Mutations in a nanobody designed against a Variovorax acyl-CoA thioesterase

The target was an acyl-CoA thioesterase from Variovorax sp., possibly a single domain of the protein. The site spanned several β-strands and neighbouring loops, and the binder was a 119-residue nanobody. All structures and effects reported here were computed, not measured.

Target sequence: MELVPKVIPMPKDCNVNGDIFGGWVMAHCDMAASVIPVRHARGRMATVAVNEFVFKQPVRLGDILSFYSKLLRIGRTSITVSVEVFAERAIAQGAYIKVTEATFTYVAIDDHGRPRPIPRD

Starting nanobody: QVQLAETGGGLVQPGGARTLSCAASESNIKNFDLGWYRQAPGKPRELVAEILINGYAIYGDSLKGRFTISRDNAANTVNLQMNNLAPEDTALYYCNALLADYSGSTDYWGQGTQVTVSS

Computed backbone of the complex, before any changes:
């Protein structure tokens, strides 16, 4: 797996209990998941599916998040990757805790938004 | 090896509907992207529809929402529902299965089934 970004959530991203909104985590997973597909699509692409998105642990204010991604498959027009997210807790010294995992599928598109073949060379 | 057999072709009147079916043999299709392509005389083969392993469907530009692809992994089939057929839909329709991973891919093609939309 490849480390793609490391992100620190901010107070504006929290609910009333100090937990980070799940939607914030999902948006950053999408951004992180796009890093590997961009290299293969060599142009525009769109997120078309998210599968098996699992919140394993809450993300809290004070966490430092590390996003890891792995290429799973390259189809004719599609690229599928996995994402795993680890939190370094402010209190939990020296330990990373997996908080989220998901699978993302992207489709290569042309300037008109139409699916296009992924280059093979 | 995957063998693909298309059925459901034939003669159709304009405005009519038809369902094409493709049966796969000797393999489990759950790990394949599946698709339908067509080729009219004197024209290149074009994408009609593709359905990914996760069920996401991709359609060719010229279909205007008239066609629907679906897959049944338990029956080892992929189907194409075609509605409001017009003469420009006349073509040889091919089933395709793509086995892919992070390092490469392999295509399998059917023999094709003719759909003819007559005036």
């Amino acid at each position: 797996m490849e480390l793609v970004p490391k992100v620190i959530p901010m107070p504006k991203d929290c609910n009333v209990n100090g937990d980070i909104f799940g939607g914030w985590v999902m948006a950053h997973c999408d951004m992180a998941a796009s890093v590997i597909p961009v290299r293969h699509a060599r142009g525009r692409m769109a997120t078309v599916a998210v599968n098996e998105f699992v919140f394993k642990q809450p993300v809290r204010l004070g966490d430092i998040l590390s996003f890891y991604s792995k290429l799973l498959r390259i189809g004719r027009t599609s690229i599928t990757v996995s994402v795993e997210v680890f939190a370094e807790r402010a209190i939990a010294q020296g330990a990373y805790i997996k908080v989220t995992e998901a699978t993302f599928t992207y489709v290569a598109i042309d300037d008109h938004g139409r699916p296009r073949p992924i280059p093979r060379d | 090896q995957v063998q693909l057999a298309e059925t459901g072709g034939g003669l159709v009147q304009p405005g009519g509907a038809r369902t094409l079916s493709c049966a796969a043999s000797e393999s489990n299709i759950k790990n394949f992207d599946l698709g339908w392509y067509r080729q009219a005389p004197g024209k290149p083969r074009e994408l009609v529809a593709e359905i990914l392993i996760n069920g996401y469907a991709i359609y060719g530009d010229s279909l205007k929402g008239r066609f629907t692809i679906s897959r049944d992994n338990a029956a080892n089939t992929v189907n194409l529902q075609m509605n409001n057929l017009a003469p420009e839909d006349t073509a040889l329709y091919y089933c395709n299965a793509l086995l892919a991973d992070y390092s490469g891919s392999t295509d399998y093609w059917g023999q094709g089934t003719q759909v003819t939309v007559s005036s």

Residues were numbered sequentially along each chain, not by an antibody scheme. On the target, the site included the stretch from Leu71 to Ser78, a nonpolar patch of Val48, Val107 and Pro115, and the loop residues Arg114 and Arg120. Every mutation was in the nanobody, and each variant was compared with the parent sequence, the best design up to that point.

The first variant, Ala100Ser, altered a CDR3 residue that only grazed target Arg73, Ile74 and Gly75. It was predicted to be damaging. Serine hydrogen-bonded to the backbone of target Ile74, but binder residues 101 and 102 lost their backbone hydrogen bonds to target Ile74 and Leu72. The hydroxyl may have competed with this strand-like pairing.

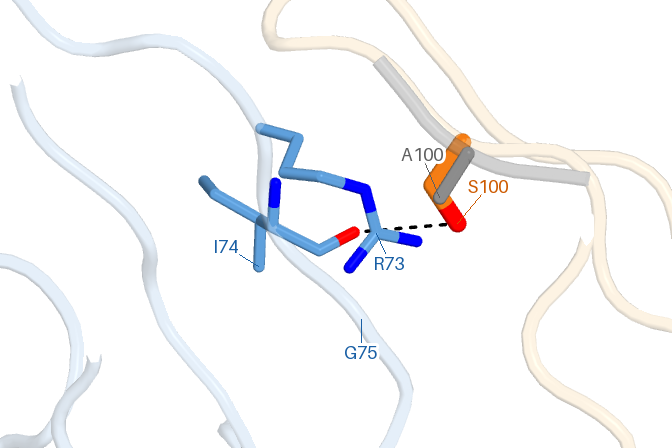
Ala100Ser beside target Arg73, Ile74 and Gly75, with the old side chain in gray, the new one in orange and target residues in blue. The close-ups each come from a single predicted structure, whose polar contacts are dashed; some don't hold up in repeat predictions, and the text doesn't count them.

Leu98Gln replaced a CDR3 leucine that rested against target Gly75 and Arg76. The modelled interface deteriorated. Glutamine still touched Arg76 and hydrogen-bonded to its backbone, but the Gly75 contact was lost, as was the hydrogen bond from binder Asn96 to Arg76. A nonpolar side chain seemed better suited to this spot.

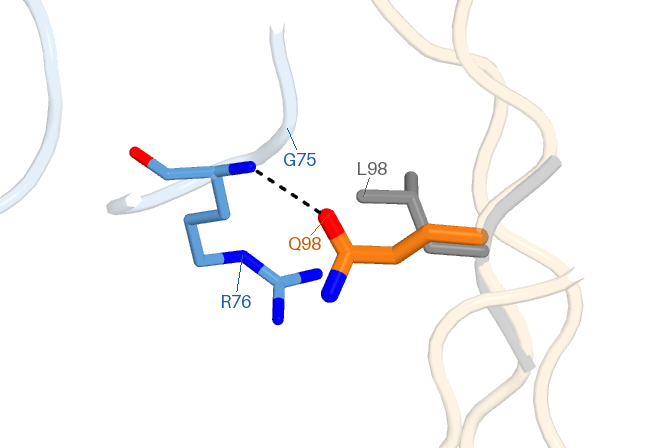
Leu98Gln with target Gly75 and Arg76.

Glu50Lys/Ala100Ile changed both a CDR2 glutamate that hydrogen-bonded to target Thr77 and the lightly contacting Ala100. The pair was expected to hurt severely, and the nanobody could no longer be placed reliably. Lysine may have been repelled by target Arg76, or isoleucine may have crowded the backbone pairing; the two could not be separated.

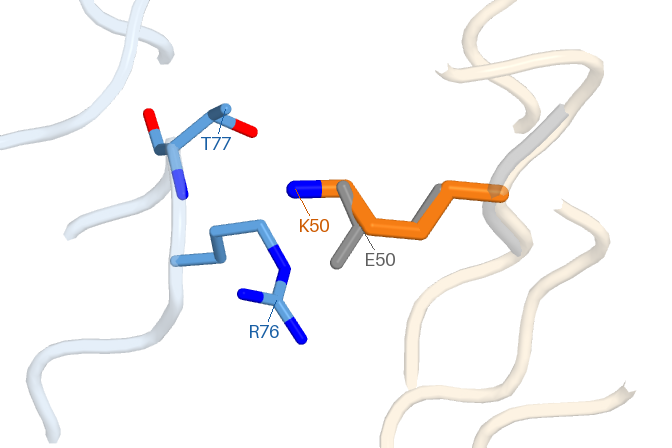
Glu50Lys, superimposed on the earlier design's pose, with target Arg76 and Thr77.

Tyr56Arg removed a CDR2 ring that lay against target Val48. This was predicted to be damaging. Arginine kept that contact and added a hydrogen bond to the Val48 backbone, but a flexible, charged chain probably covered the nonpolar surface less well.

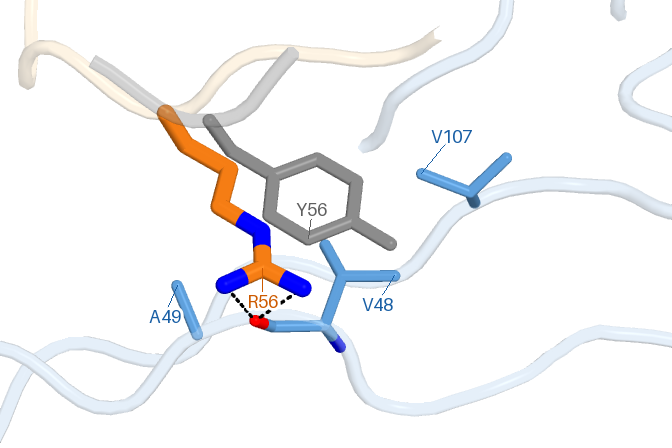
Tyr56Arg with target Val48, Ala49 and Val107.

In Ile58Tyr, the original CDR2 residue contacted target Val107 and Pro115. The modelled interface improved, and the variant became the parent sequence. Tyrosine stayed on Pro115 and hydrogen-bonded to Thr77, while binder Glu50 left Thr77 for a salt bridge with target Arg76. Binder Tyr56 now reached Val107 and Ala100 settled against Arg73, although Tyr37 and Asn54 each gave up some contact. The gain may have reflected this wider rearrangement.

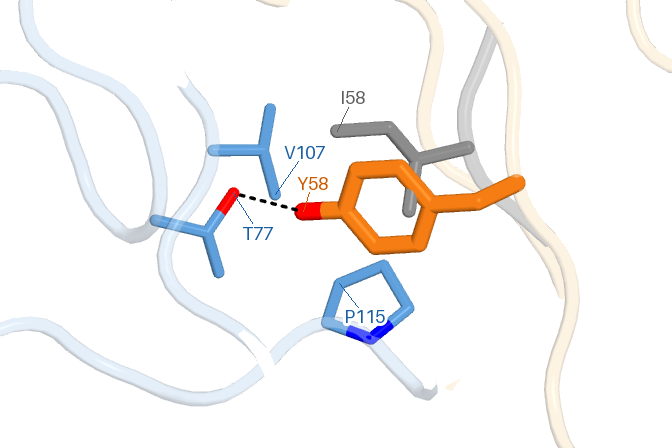
Ile58Tyr with target Thr77, Val107 and Pro115.

Leu98Asp returned to the leucine covering target Gly75 and Arg76. It was predicted to be highly damaging, and no dependable binding arrangement emerged. Even beside an arginine, a short charged group probably cost too much to bury. Like glutamine, it pointed to a need for nonpolar packing here.

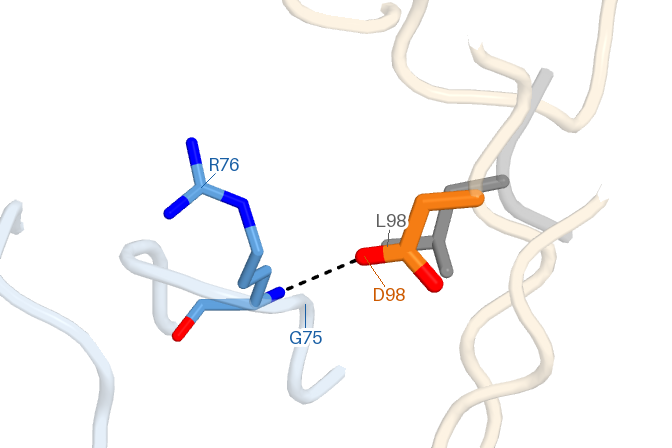
Leu98Asp with target Gly75 and Arg76.

Tyr58Gly deleted the side chain that met target Thr77 and Pro115. The mutation was predicted to be tolerated, with little net change, and the parent sequence was kept. Glycine hardly reached Pro115, but binder Glu50 gave up its salt bridge to contact both Thr77 and Pro115. This substitution by a neighbour may have compensated, and it suggested that the tyrosine's own contacts were dispensable.

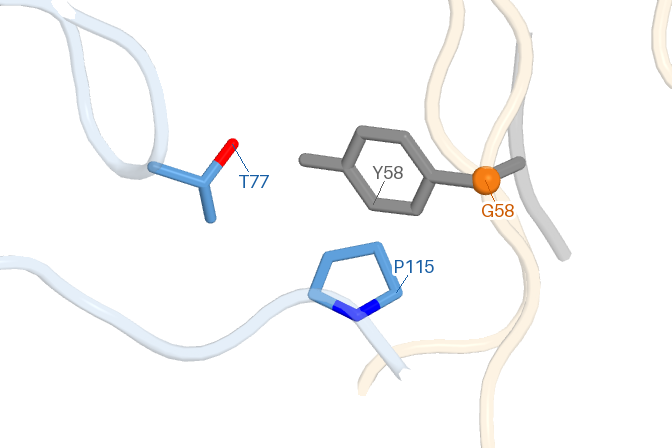
Tyr58Gly with target Thr77 and Pro115.

Tyr56Trp/Ser103Thr combined a change to the ring on target Val48 and Val107 with one at a CDR3 residue lacking any persistent target contact. The pair was predicted to be advantageous and was carried forward. Tryptophan kept both valine contacts and extended to Pro115, whereas Thr103 remained unengaged. Broader coverage of the nonpolar patch was a plausible explanation, though neither mutation was tested alone.

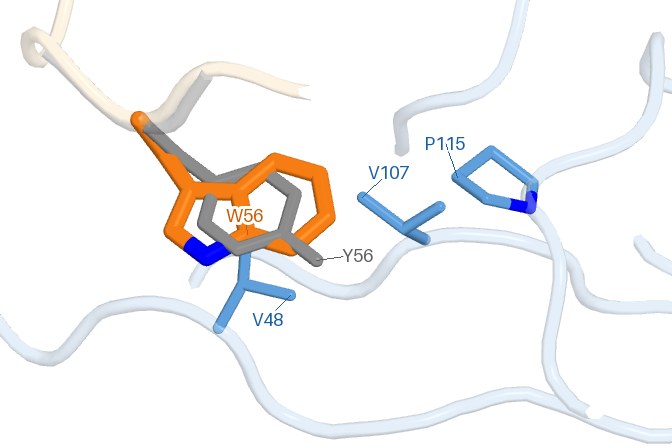
Tyr56Trp with target Val48, Val107 and Pro115.

Tyr102Met altered a CDR3 residue that leaned on target Leu71 and formed a backbone hydrogen bond with Leu72. The modelled interface deteriorated. Methionine touched both leucines, but the backbone bond disappeared, along with the salt bridge from binder Asp33 to target Arg73. Target Arg120 also exchanged binder Ser105 for the backbone of residues 103 and 104. The loop had apparently shifted to a less favorable position.

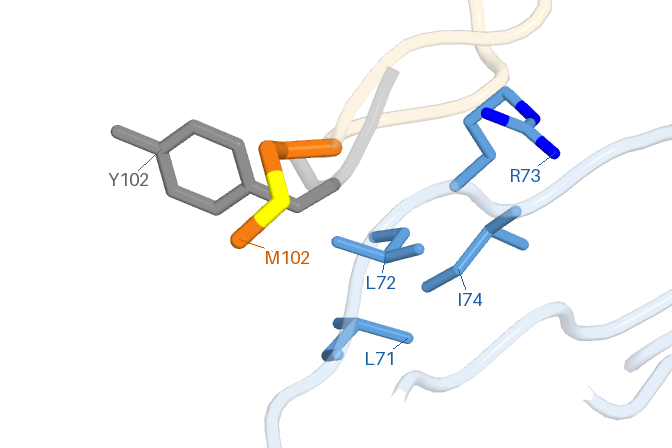
Tyr102Met with target Leu71, Leu72, Arg73 and Ile74.

Asp107Glu lengthened a CDR3 side chain that formed a salt bridge with target Arg76. The change was expected to hurt. The bridge survived, but binder Ser105 lost its hydrogen bond to target Arg120, suggesting that the extra methylene disturbed the loop geometry.

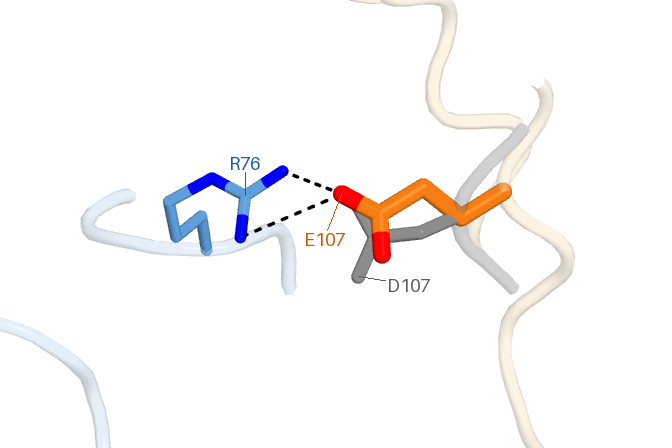
Asp107Glu with target Arg76.

Tyr102Glu again replaced the tyrosine at target Leu71 and Leu72. It was expected to help, and it entered the parent sequence. Glutamate retained both the Leu71 contact and the backbone bond to Leu72, so the contacts did not explain the gain. A negative charge may have suited the arginine-rich surroundings, although no new salt bridge appeared.

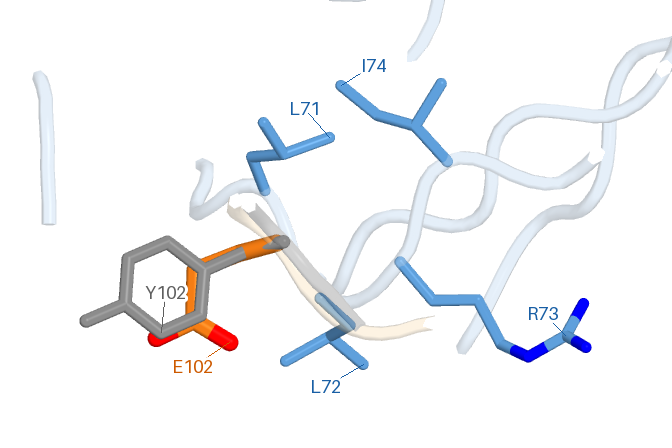
Tyr102Glu with target Leu71, Leu72, Arg73 and Ile74.

Gly104Ser added a small side chain to a CDR3 residue that just brushed target Ile74. The modelled interface was essentially unchanged, and the mutation was not retained. Serine made no lasting target contact, which probably accounted for its neutrality.

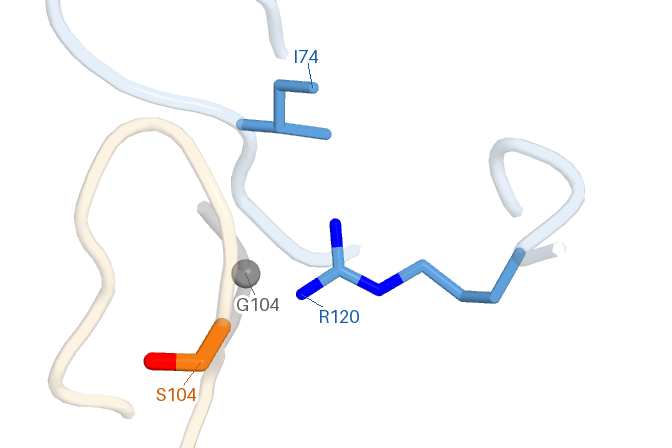
Gly104Ser with target Ile74 and Arg120.

Glu102Leu/Gly104Met replaced the glutamate at target Leu71 and Leu72 and the glycine near Ile74. Together they were predicted to be damaging. Leucine contacted Leu71, Leu72 and Arg73, and methionine only skimmed Arg120, but binder residues 101 and 102 both lost their backbone hydrogen bonds to the target. As with Tyr102Met, added packing seemed a poor exchange for backbone pairing, although either mutation could have been responsible.

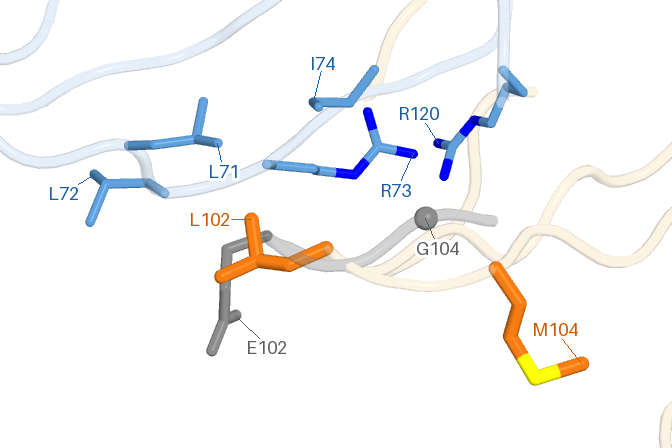
Glu102Leu/Gly104Met with target Leu71, Leu72, Arg73, Ile74 and Arg120.

Tyr58Ile/Glu102Tyr restored two starting residues, removing the tyrosine at target Thr77 and Pro115 and the glutamate at Leu71 and Leu72. The modelled interface deteriorated sharply. Tyr102 made the same contacts as glutamate. Ile58 lay against Val107 and Pro115, both of which binder Trp56 lost, and Glu50 returned from Arg76 to Thr77. Since each forward mutation had helped separately, both reversals probably contributed.

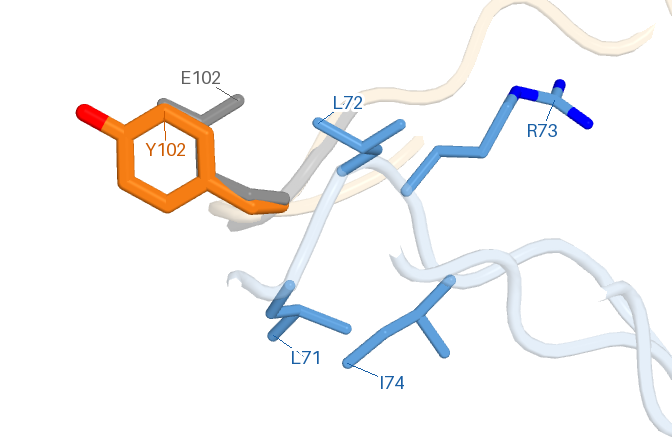
Glu102Tyr with target Leu71, Leu72, Arg73 and Ile74.

Glu50Tyr/Tyr58Glu swapped the glutamate bridging to target Arg76 with the tyrosine at Thr77 and Pro115. The exchange was expected to hurt. Glu58 took over the salt bridge and still touched Pro115, while Tyr50 scarcely met Arg76. Binder Asn96 and Asp107, however, both lost their bonds to that arginine. The position of the acid seemed to matter to the surrounding network.

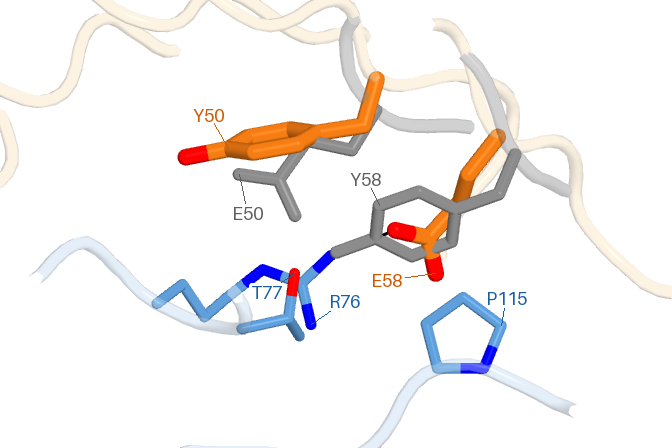
Glu50Tyr/Tyr58Glu with target Arg76, Thr77 and Pro115.

Leu52Phe/Ser105Val changed a CDR2 leucine in light contact with target Ser78 and Val107, and the CDR3 serine hydrogen-bonded to Arg120. The combination was predicted to be strongly damaging. Phenylalanine pressed more closely on Ser78 and Val107, and valine touched Arg120 without a hydrogen bond. Crowding or the lost polar bond may have contributed, but the contacts did not account for so large an effect.

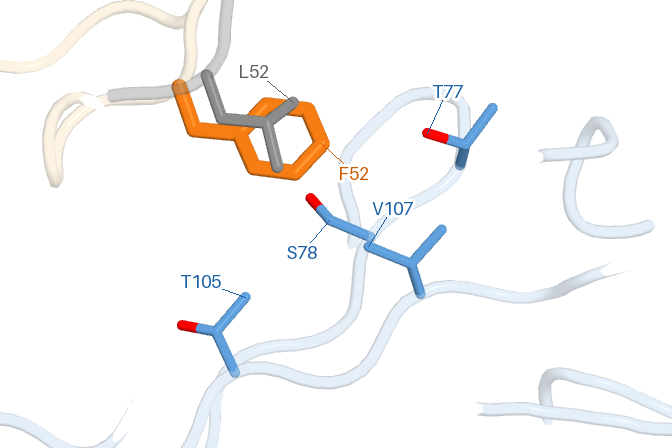
Leu52Phe with target Thr77, Ser78, Thr105 and Val107.

Tyr58Ile, now alone, removed the tyrosine at target Thr77 and Pro115. The modelled interface deteriorated, though less than with the double reversal. Isoleucine again occupied Val107 and Pro115 at the expense of binder Trp56, and Glu50 lost its salt bridge. Because glycine had been tolerated in an earlier parent sequence, the branched isoleucine may have hindered its neighbours more than the absence of tyrosine did.

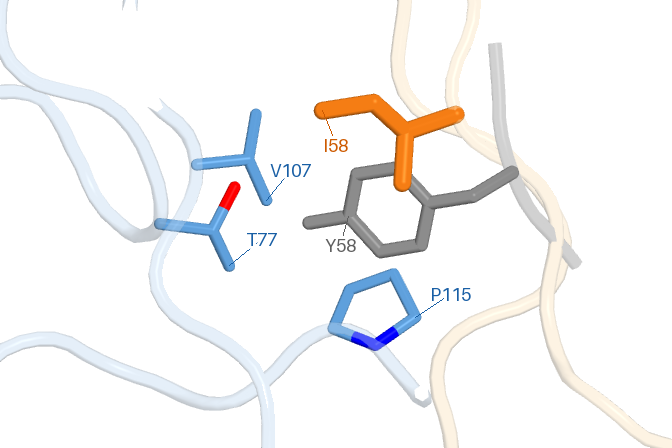
Tyr58Ile with target Thr77, Val107 and Pro115.

Asp33Trp replaced the CDR1 aspartate that formed a salt bridge with target Arg73. This was expected to hurt greatly, and the prediction gave no trustworthy placement of the nanobody. Loss of the charge pair, the bulk of the indole, or both were likely causes.

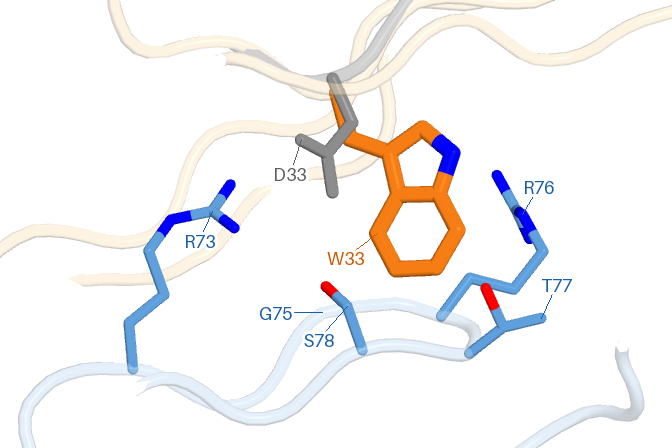
Asp33Trp, superimposed on the earlier design's pose, with target Arg73, Gly75, Arg76, Thr77 and Ser78.

Ile53Tyr altered a CDR2 residue that rested on target Arg73. It was predicted to be advantageous and was adopted. Tyrosine contacted the same arginine. An aromatic face can pack broadly against arginine and attract its positive charge, which may explain the gain, although the contacts alone did not establish this.

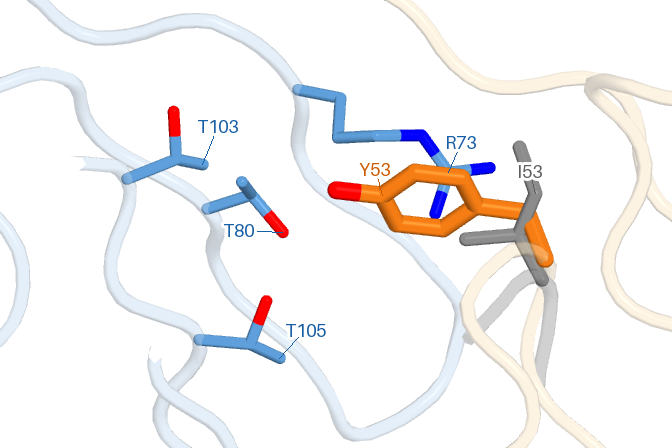
Ile53Tyr with target Arg73, Thr80, Thr103 and Thr105.

This variant was the best overall and carried Ile53Tyr/Tyr56Trp/Ile58Tyr/Tyr102Glu/Ser103Thr. Its interface was predicted with confidence and was a large computed improvement on the start.

Final nanobody: QVQLAETGGGLVQPGGARTLSCAASESNIKNFDLGWYRQAPGKPRELVAEILYNGWAYYGDSLKGRFTISRDNAANTVNLQMNNLAPEDTALYYCNALLADETGSTDYWGQGTQVTVSS

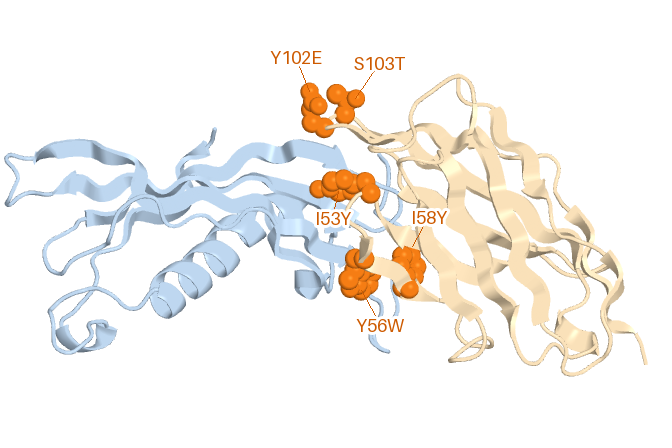
The final complex, with the target in pale blue, the binder in pale orange and side chains that differ from the start as orange spheres.

Overall, the predictions favored a binder organized around the target's arginines. Target Arg73 was best served by binder Asp33 and an aromatic residue at position 53. Target Arg76 was held by Glu50 and the short Asp107, with hydrogen bonds from Tyr37 and Asn96 and nonpolar cover from Leu98. Binder Asp61 and Ser105 engaged Arg114 and Arg120, though neither was varied alone. The target's Val48, Val107 and Pro115 patch appeared to prefer a large aromatic at binder position 56, with tyrosine rather than isoleucine at 58. Along target Leu72 to Ile74, the models favored intact backbone pairing, with alanine at binder position 100 and glutamate at 102. They disfavored polar residues at 98, arginine at 56, removing or relocating the acids that met Arg73 and Arg76, and extra side-chain contacts gained at the cost of backbone hydrogen bonds.